Mutations in a minibinder designed against a PadR family transcriptional regulator

Target, the PadR family regulator from a Desulfurococcaceae archaeon (possibly one domain of it): MSKPLIRLKRKLTIENLWIYVIASLMIKPTYAYHVRKLIKEFFGFSPTTITLYSVIYRLKKSGLIKEELVSGERIYKPTEEGIKELEEALSFMEQTIKRLKEITHHARKQ

Starting binder: SKLEAAKIIKEAVKIFLEQLKPLLDPEEFQSLESELYRFVGKEMASSSDSSSSSEIADEVRDILQNVIEEARRLSQ

This is the structural model for those sequences.
Amino acid sequence: MSKPLIRLKRKLTIENLWIYVIASLMIKPTYAYHVRKLIKEFFGFSPTTITLYSVIYRLKKSGLIKEELVSGERIYKPTEEGIKELEEALSFMEQTIKRLKEITHHARKQ
Amino acid sequence: SKLEAAKIIKEAVKIFLEQLKPLLDPEEFQSLESELYRFVGKEMASSSDSSSSSEIADEVRDILQNVIEEARRLSQ
């Protein structure tokens, strides 16, 4: 696999882990330690412990997820802002892919 | 100061790692310890002011709380 493609895959997974955290919590609001398992199950990769908990903290501080105490345990769920941010990220990715395909398919028709 | 914040964070990390050690096997503990110190070092190196350092300390504290909660649940 080429160096640019390896970098792209890392950018789309680990370096933008917030996308997968919010998506996982939309499916199942849950404990921080369980989110790693959900990301593996749904998306086929696993973040390191420190990276995951750093992302969860930053999402909470940014208001994109919220923490609720349920029977003395911290449960996370996305906020409306977090869901909207995820939807905008997905729309941006879809538009980018569409435009790249249009341009590259045009160039190959010569 | 950045140096003073680094000492505070380092001491807090030391205290938390002592709580973790009996909950993990030696290889798991060493791996986590290495990852944690790399994270702290990277964040402190990119920090430019004292408010950034205070936020790093709060983040490190929250990360460590989750690590301990995970370790305790897995040891049951």
């Amino acid at each position: 696999m080429s160096k640019p493609l390896i970098r792209l895959k890392r950018k789309l997974t680990i370096e933008n882990l917030w996308i997968y955290v919010i998506a996982s919590l939309m499916i199942k609001p849950t404990y921080a330690y369980h989110v790693r398992k959900l990301i593996k199950e749904f998306f086929g990769f696993s973040p390191t412990t420190i990276t995951l908990y750093s992302v969860i903290y930053r999402l909470k501080k940014s208001g994109l997820i919220k923490e609720e105490l349920v029977s003395g345990e911290r449960i996370y769920k996305p906020t409306e802002e977090g869901i909207k941010e995820l939807e905008e990220a997905l729309s941006f990715m879809e538009q980018t892919i569409k435009r790249l395909k249009e341009i590259t398919h045009h160039a190959r028709k010569q | 100061s950045k140096l003073e914040a680094a000492k505070i964070i380092k001491e807090a990390v030391k205290i938390f790692l002592e709580q973790l050690k009996p909950l993990l096997d030696p290889e798991e503990f060493q791996s986590l310890e290495s990852e944690l110190y790399r994270f702290v070092g990277k964040e402190m190196a990119s920090s430019s002011d004292s408010s950034s350092s205070s936020e790093i300390a709060d983040e490190v504290r929250d990360i460590l709380q989750n690590v301990i909660e995970e370790a305790r649940r897995l040891s049951q």

The site centered on a target helix bearing I50, Y53, S54, Y57 and R58, flanked by Y33, T48 and strand residues E73 and R74. The binder met it with helix 2 (contact positions 32 to 43) and helix 3 (59 to 73). All structures and binding outcomes here were predicted, not measured. Mutations always refer to the binder.

Trial 1 introduced L32I and D62F and was superior to the start by the score. In helix 3, D62 had formed salt bridges with target K60 and R74 but lay near the like-charged target E67. F62 instead packed against target Y53, I56, Y57 and Y76, while I32 loosened its hold on target T49 and I50. An aromatic ring plausibly suited this tyrosine-rich patch, although neither mutation was tested alone. Both were carried forward.

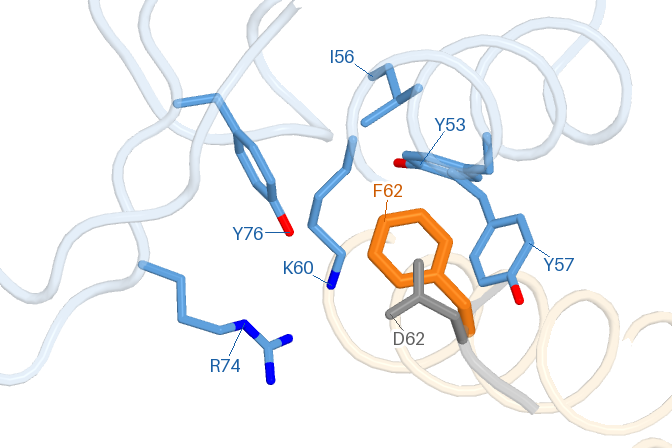
D62F near target Y53, I56, Y57 and Y76, with the old side chain gray, the new one orange and target residues blue. Dashes in these pictures mark polar contacts in a single prediction; only those that persist from model to model count as bonds in the text.

Trial 2 combined E35D, E59L, V67F and E70V and scored far below the best design so far. Three glutamates gave up polar bonds to the target: E35 with T48, E59 with S54 and R58, and E70 with R36 and Y53. F67 added packing on target T49 and I50, but this apparently could not offset the losses.

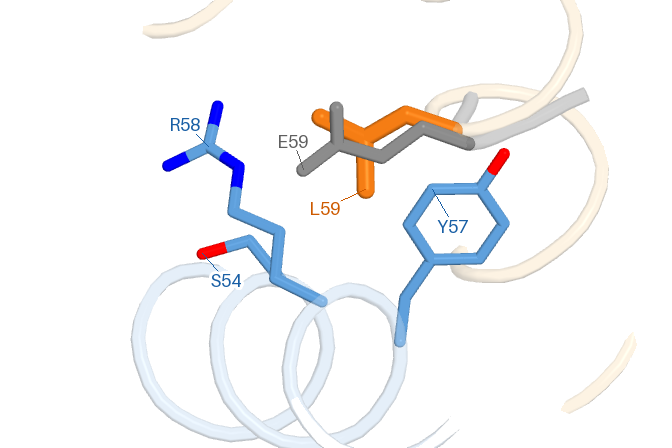
E59L beside target S54, Y57 and R58.

Trial 3, with E35W, E43Y, E59L and V67M, was also far inferior. W35 still lay against target T48 and I50 but lacked the hydrogen bond to T48, and M67 touched target Y53 as valine had. Y43 and L59 removed both salt bridges to target R58, probably leaving that arginine poorly compensated.

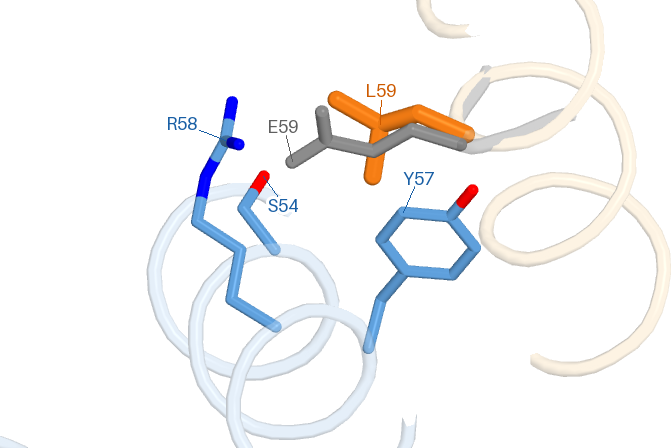
E59L with target S54, Y57 and R58.

Trial 4 made E43Q, E59Y, F62Y and E69N, and the result was much inferior by the score. Y59 hydrogen-bonded to target R58 and Y62 to target Y76, but the latter retained packing only on Y57. Both salt bridges to R58 disappeared, as did the one from E69 to target R74. Neutral hydrogen bonds seemed a poor exchange for charge pairs.

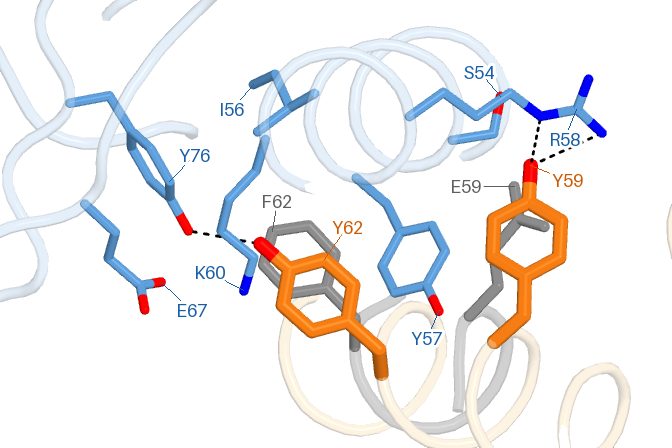
F62Y and E59Y among target S54, Y57, R58 and Y76.

Trial 5 paired F39S with E59F and proved far inferior. In helix 2, F39 had covered target I50 and S54, whereas the small serine offered only a hydrogen bond to S54. F59 packed on target S54 and Y57 without the glutamate's polar bonds, and binder I63 lost touch with I50. Nonpolar cover and charge pairing thus declined together.

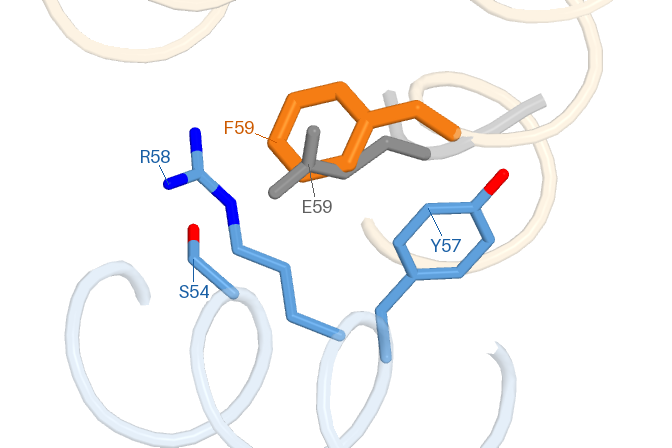
E59F next to target S54, Y57 and R58.

Trial 6 carried E35Q, E59M and F62D and was inferior by the score. Q35 hydrogen-bonded to the backbone of target I50 but left T48. M59 rested on target Y57 and R58 without forming a salt bridge. D62 recovered its bridges to target K60 and R74, at the price of aromatic packing and renewed proximity to the acidic target E67.

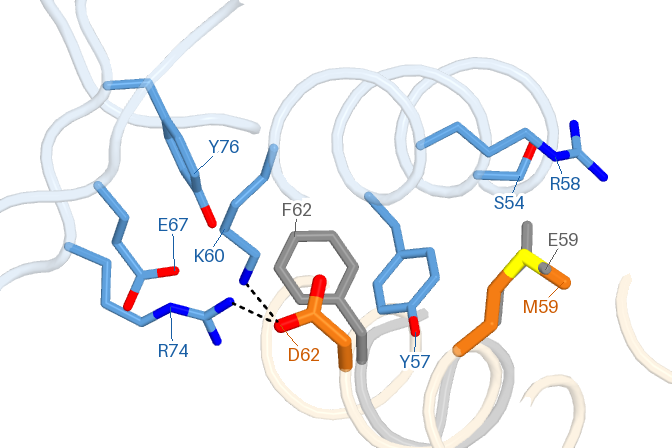
F62D and E59M near target Y57, R58, K60, E67 and R74.

In trial 7, E59P, I63N and R73L gave a far inferior design. No reliable binding pose emerged, so only the former contacts offered clues. I63 had sat centrally on target I50, Y53 and S54, and R73 had paired with target E73. A polar residue at that center could have been disruptive, as could a proline that both strained helix 3 and removed the E59 charge.

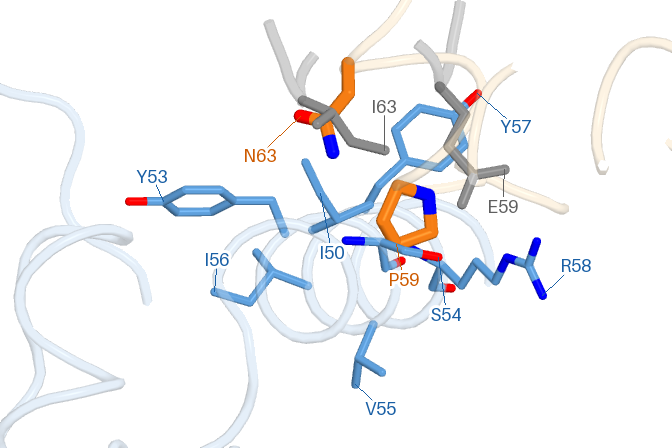
I63N and E59P overlaid on the earlier design's pose, near target I50, Y53, S54 and R58.

Trial 8 tested E55Q, E59L and F62L, which scored far lower than the best design so far. The complex could not be modelled with confidence. E55 had formed a salt bridge with target K61, so two acids facing basic target residues were neutralized, while the ring at position 62 was also removed.

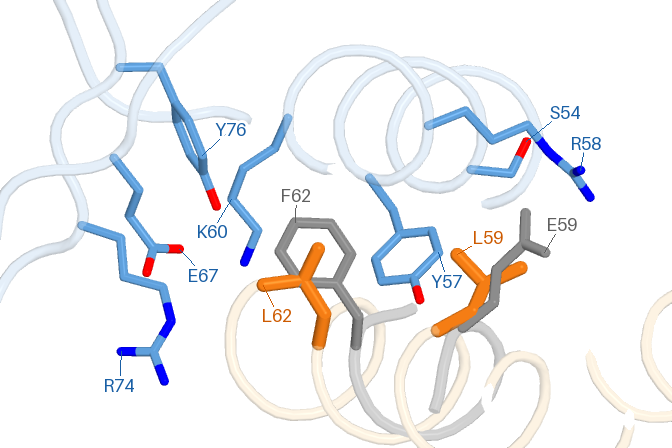
F62L and E59L with target Y57, R58, K60 and Y76.

Trial 9 brought V13A, E35Q, A57K and N66V and came out superior by the score. V66 kept the asparagine's contact with target Y53 and added packing on target R74, whose long side chain can accommodate a nonpolar neighbor. Q35 packed on target T48 and I50, hydrogen-bonding to the I50 backbone rather than to T48. Binder E70 gained a bond to the target Y33 backbone, though F62 drew away from target Y53 and Y76. Positions 13 and 57 made no persistent target contact. E35Q had also appeared in the inferior trial 6, and no single mutation could be credited. All four were kept.

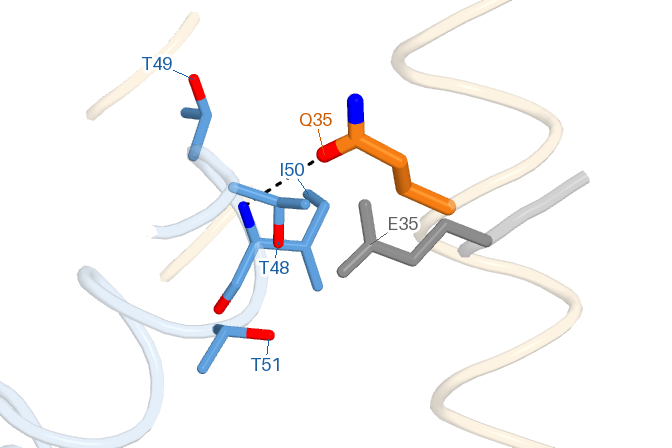
E35Q beside target T48, T49, I50 and T51.

Trial 10, comprising F39L, E43K and E59R, was inferior to this new best design. L39 preserved packing on target I50 and S54, and R59 still hydrogen-bonded to S54. However, K43 and R59 both set positive charges beside target R58, where two salt bridges had been, making repulsion a likely contributor.

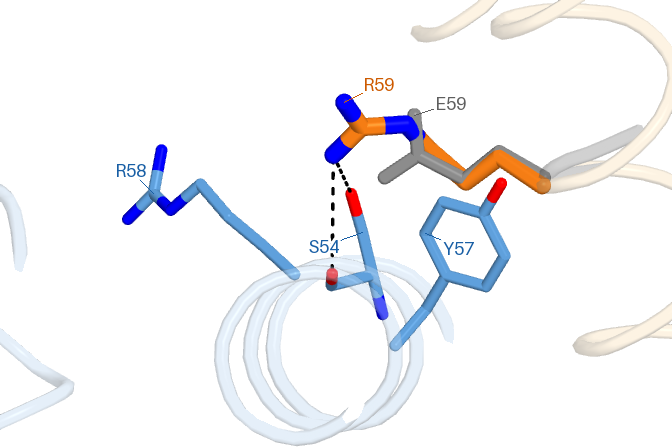
E59R close to target S54, Y57 and R58.

Trial 11 made E55Q and E69Q, and by the score it was inferior. Q55 only grazed target Y57 and Q69 hydrogen-bonded to target E73, replacing salt bridges with target K61 and R74, respectively. Binder E70 also lost some contacts. Because these amides resemble glutamate in size, the result suggested that charge mattered at one or both positions.

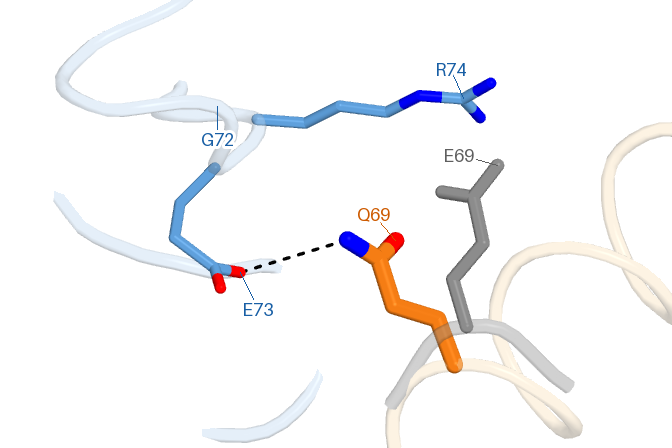
E69Q near target G72, E73 and R74.

With L36N and Q65D, trial 12 was far inferior. Its placement on the target was uncertain. L36 had packed on target I50, whereas Q65 had only brushed target R74. A polar asparagine against that isoleucine was a plausible cause, but both new residues also favor helices less than those they replaced.

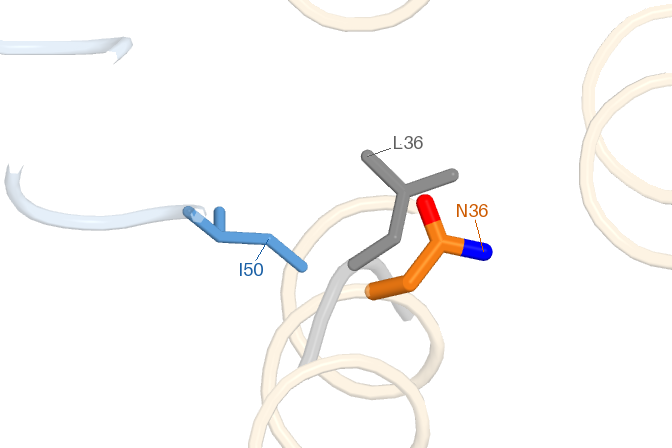
L36N beside target I50.

Trial 13 joined F39N, E59D and F62L and was greatly inferior by the score. No dependable pose was found. The mutations removed rings that had lain on target I50 and S54 (F39) and on I56 and Y57 (F62). Aspartate preserved the charge at position 59, but whether it could reach target S54 and R58 remained unresolved.

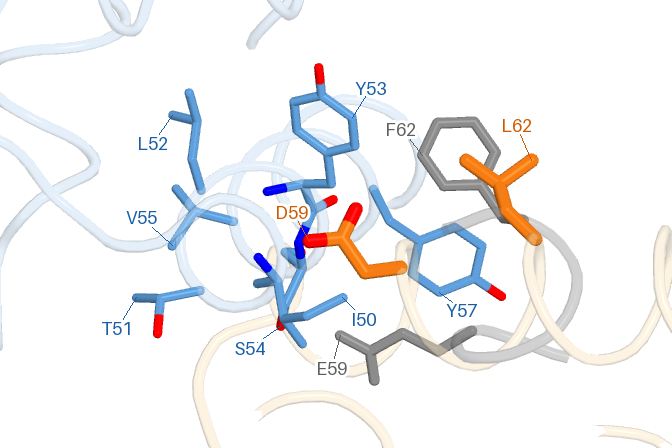
E59D and F62L overlaid on the earlier design's pose, near target Y53, S54 and Y57.

Trial 14 used F62V and I63Y and scored far below the best design so far. Again the binder had no well-defined placement. Valine may have been too short to cover target I56 and Y57, and tyrosine too bulky for the space that I63 had filled against target I50, Y53 and S54.

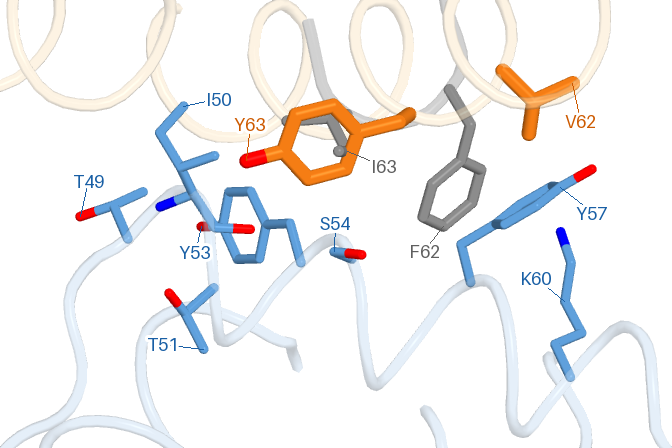
F62V and I63Y among target I50, Y53, S54 and Y57.

The trial 15 variant, F39E, E59I and E70M, was far inferior. E39 kept its packing and hydrogen-bonded to target S54, but placed a charge against the nonpolar target I50. I59 touched only target Y57, losing the bonds to S54 and R58. M70 packed on target Y33 but gave up hydrogen bonds to the Y33 backbone and to Y53. Polarity appeared mismatched at all three positions.

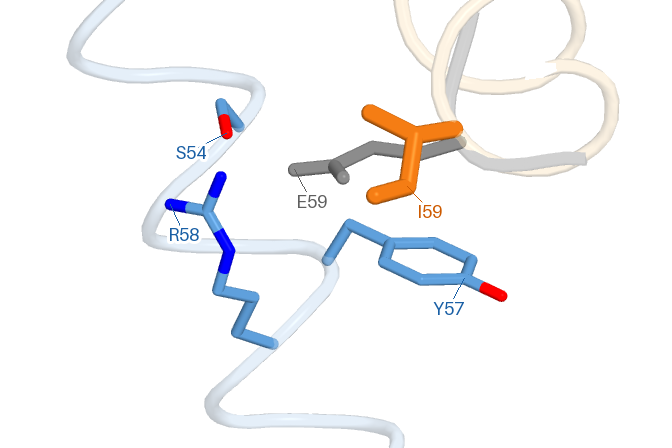
E59I with target S54, Y57 and R58.

Trial 16 applied Q35R, F39A, E43K and E59V, with a much inferior result. The prediction did not settle on a trustworthy pose. Both acidic partners of target R58 were gone, alanine offered little cover for target I50, and two new positive charges faced an already basic target, any of which could have contributed.

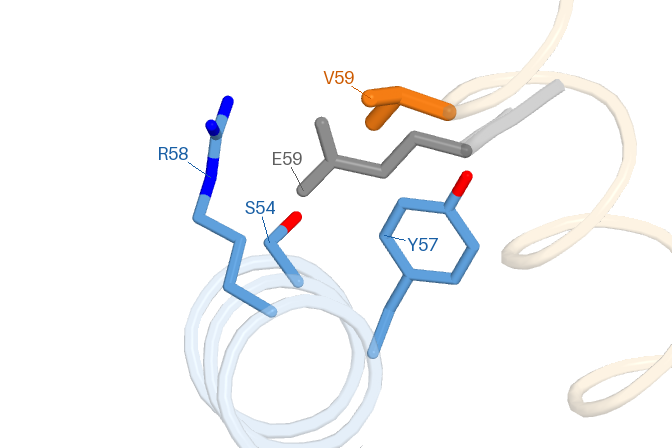
E59V near target S54, Y57 and R58.

Trial 17 combined Q35K and D58Y and was far inferior by the score. The binding pose became unreliable. Q35 had fitted against target T48 and I50 with a backbone hydrogen bond, and D58 had only skimmed target Y57. Both mutations made the binder more positive, but the earlier contacts did not clearly explain so large a decline.

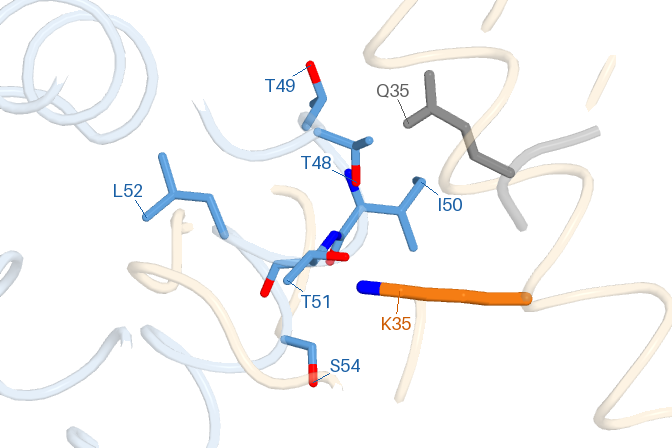
Q35K overlaid on the earlier design's pose, beside target T48, T49 and I50.

Trial 18 introduced L36M, E55D and V67L and was superior to the best design so far. M36 maintained packing on target I50, and D55 maintained the salt bridge with target K61. The longer L67 reached target T49 as well as Y53, while binder E70 shifted its packing from target Y33 to Y31 and A32 and gained a bond to the A32 backbone. Fuller packing with the charge pairs intact may have explained the gain. All three were retained.

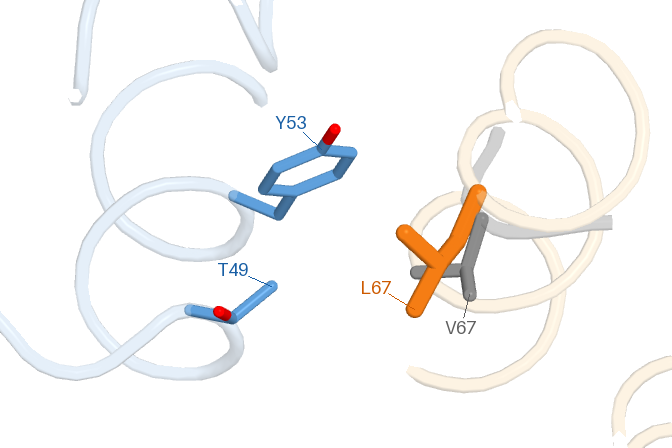
V67L against target T49 and Y53.

The trial 18 design was the best overall, far superior to the start by the score and with a confidently predicted interface. It carried V13A, L32I, E35Q, L36M, E55D, A57K, D62F, N66V and V67L.

Final binder: SKLEAAKIIKEAAKIFLEQLKPLLDPEEFQSIESQMYRFVGKEMASSSDSSSSSDIKDEVRFILQVLIEEARRLSQ

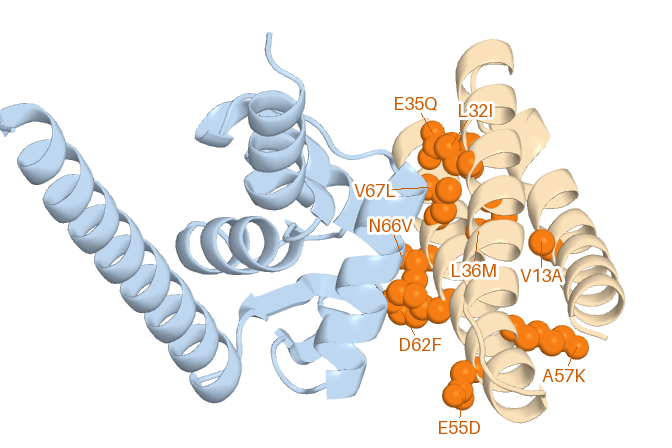
The final complex, with the target pale blue, the binder pale orange and side chains differing from the start as orange spheres.

Since mutations always came in groups, preferences at single positions remained inferences. The predictions favored a nonpolar center, with binder M36, F39 and I63 over target I50, I63, V66 and L67 against target Y53, and F62 on target Y57. Around it they favored acids facing basic target residues: E43 and E59 at R58, aspartate or glutamate at position 55 by K61, and E69 at R74. Binder Q35 and E70 supplied hydrogen bonds to the target backbone, and binder R73 paired with target E73. Every variant replacing E59 or F39, or removing F62, was inferior. The changes to avoid, by these predictions, were neutralizing or reversing the acids, placing polar residues at 36, 39 or 63, enlarging I63 to tyrosine, and adding positive charge at 35.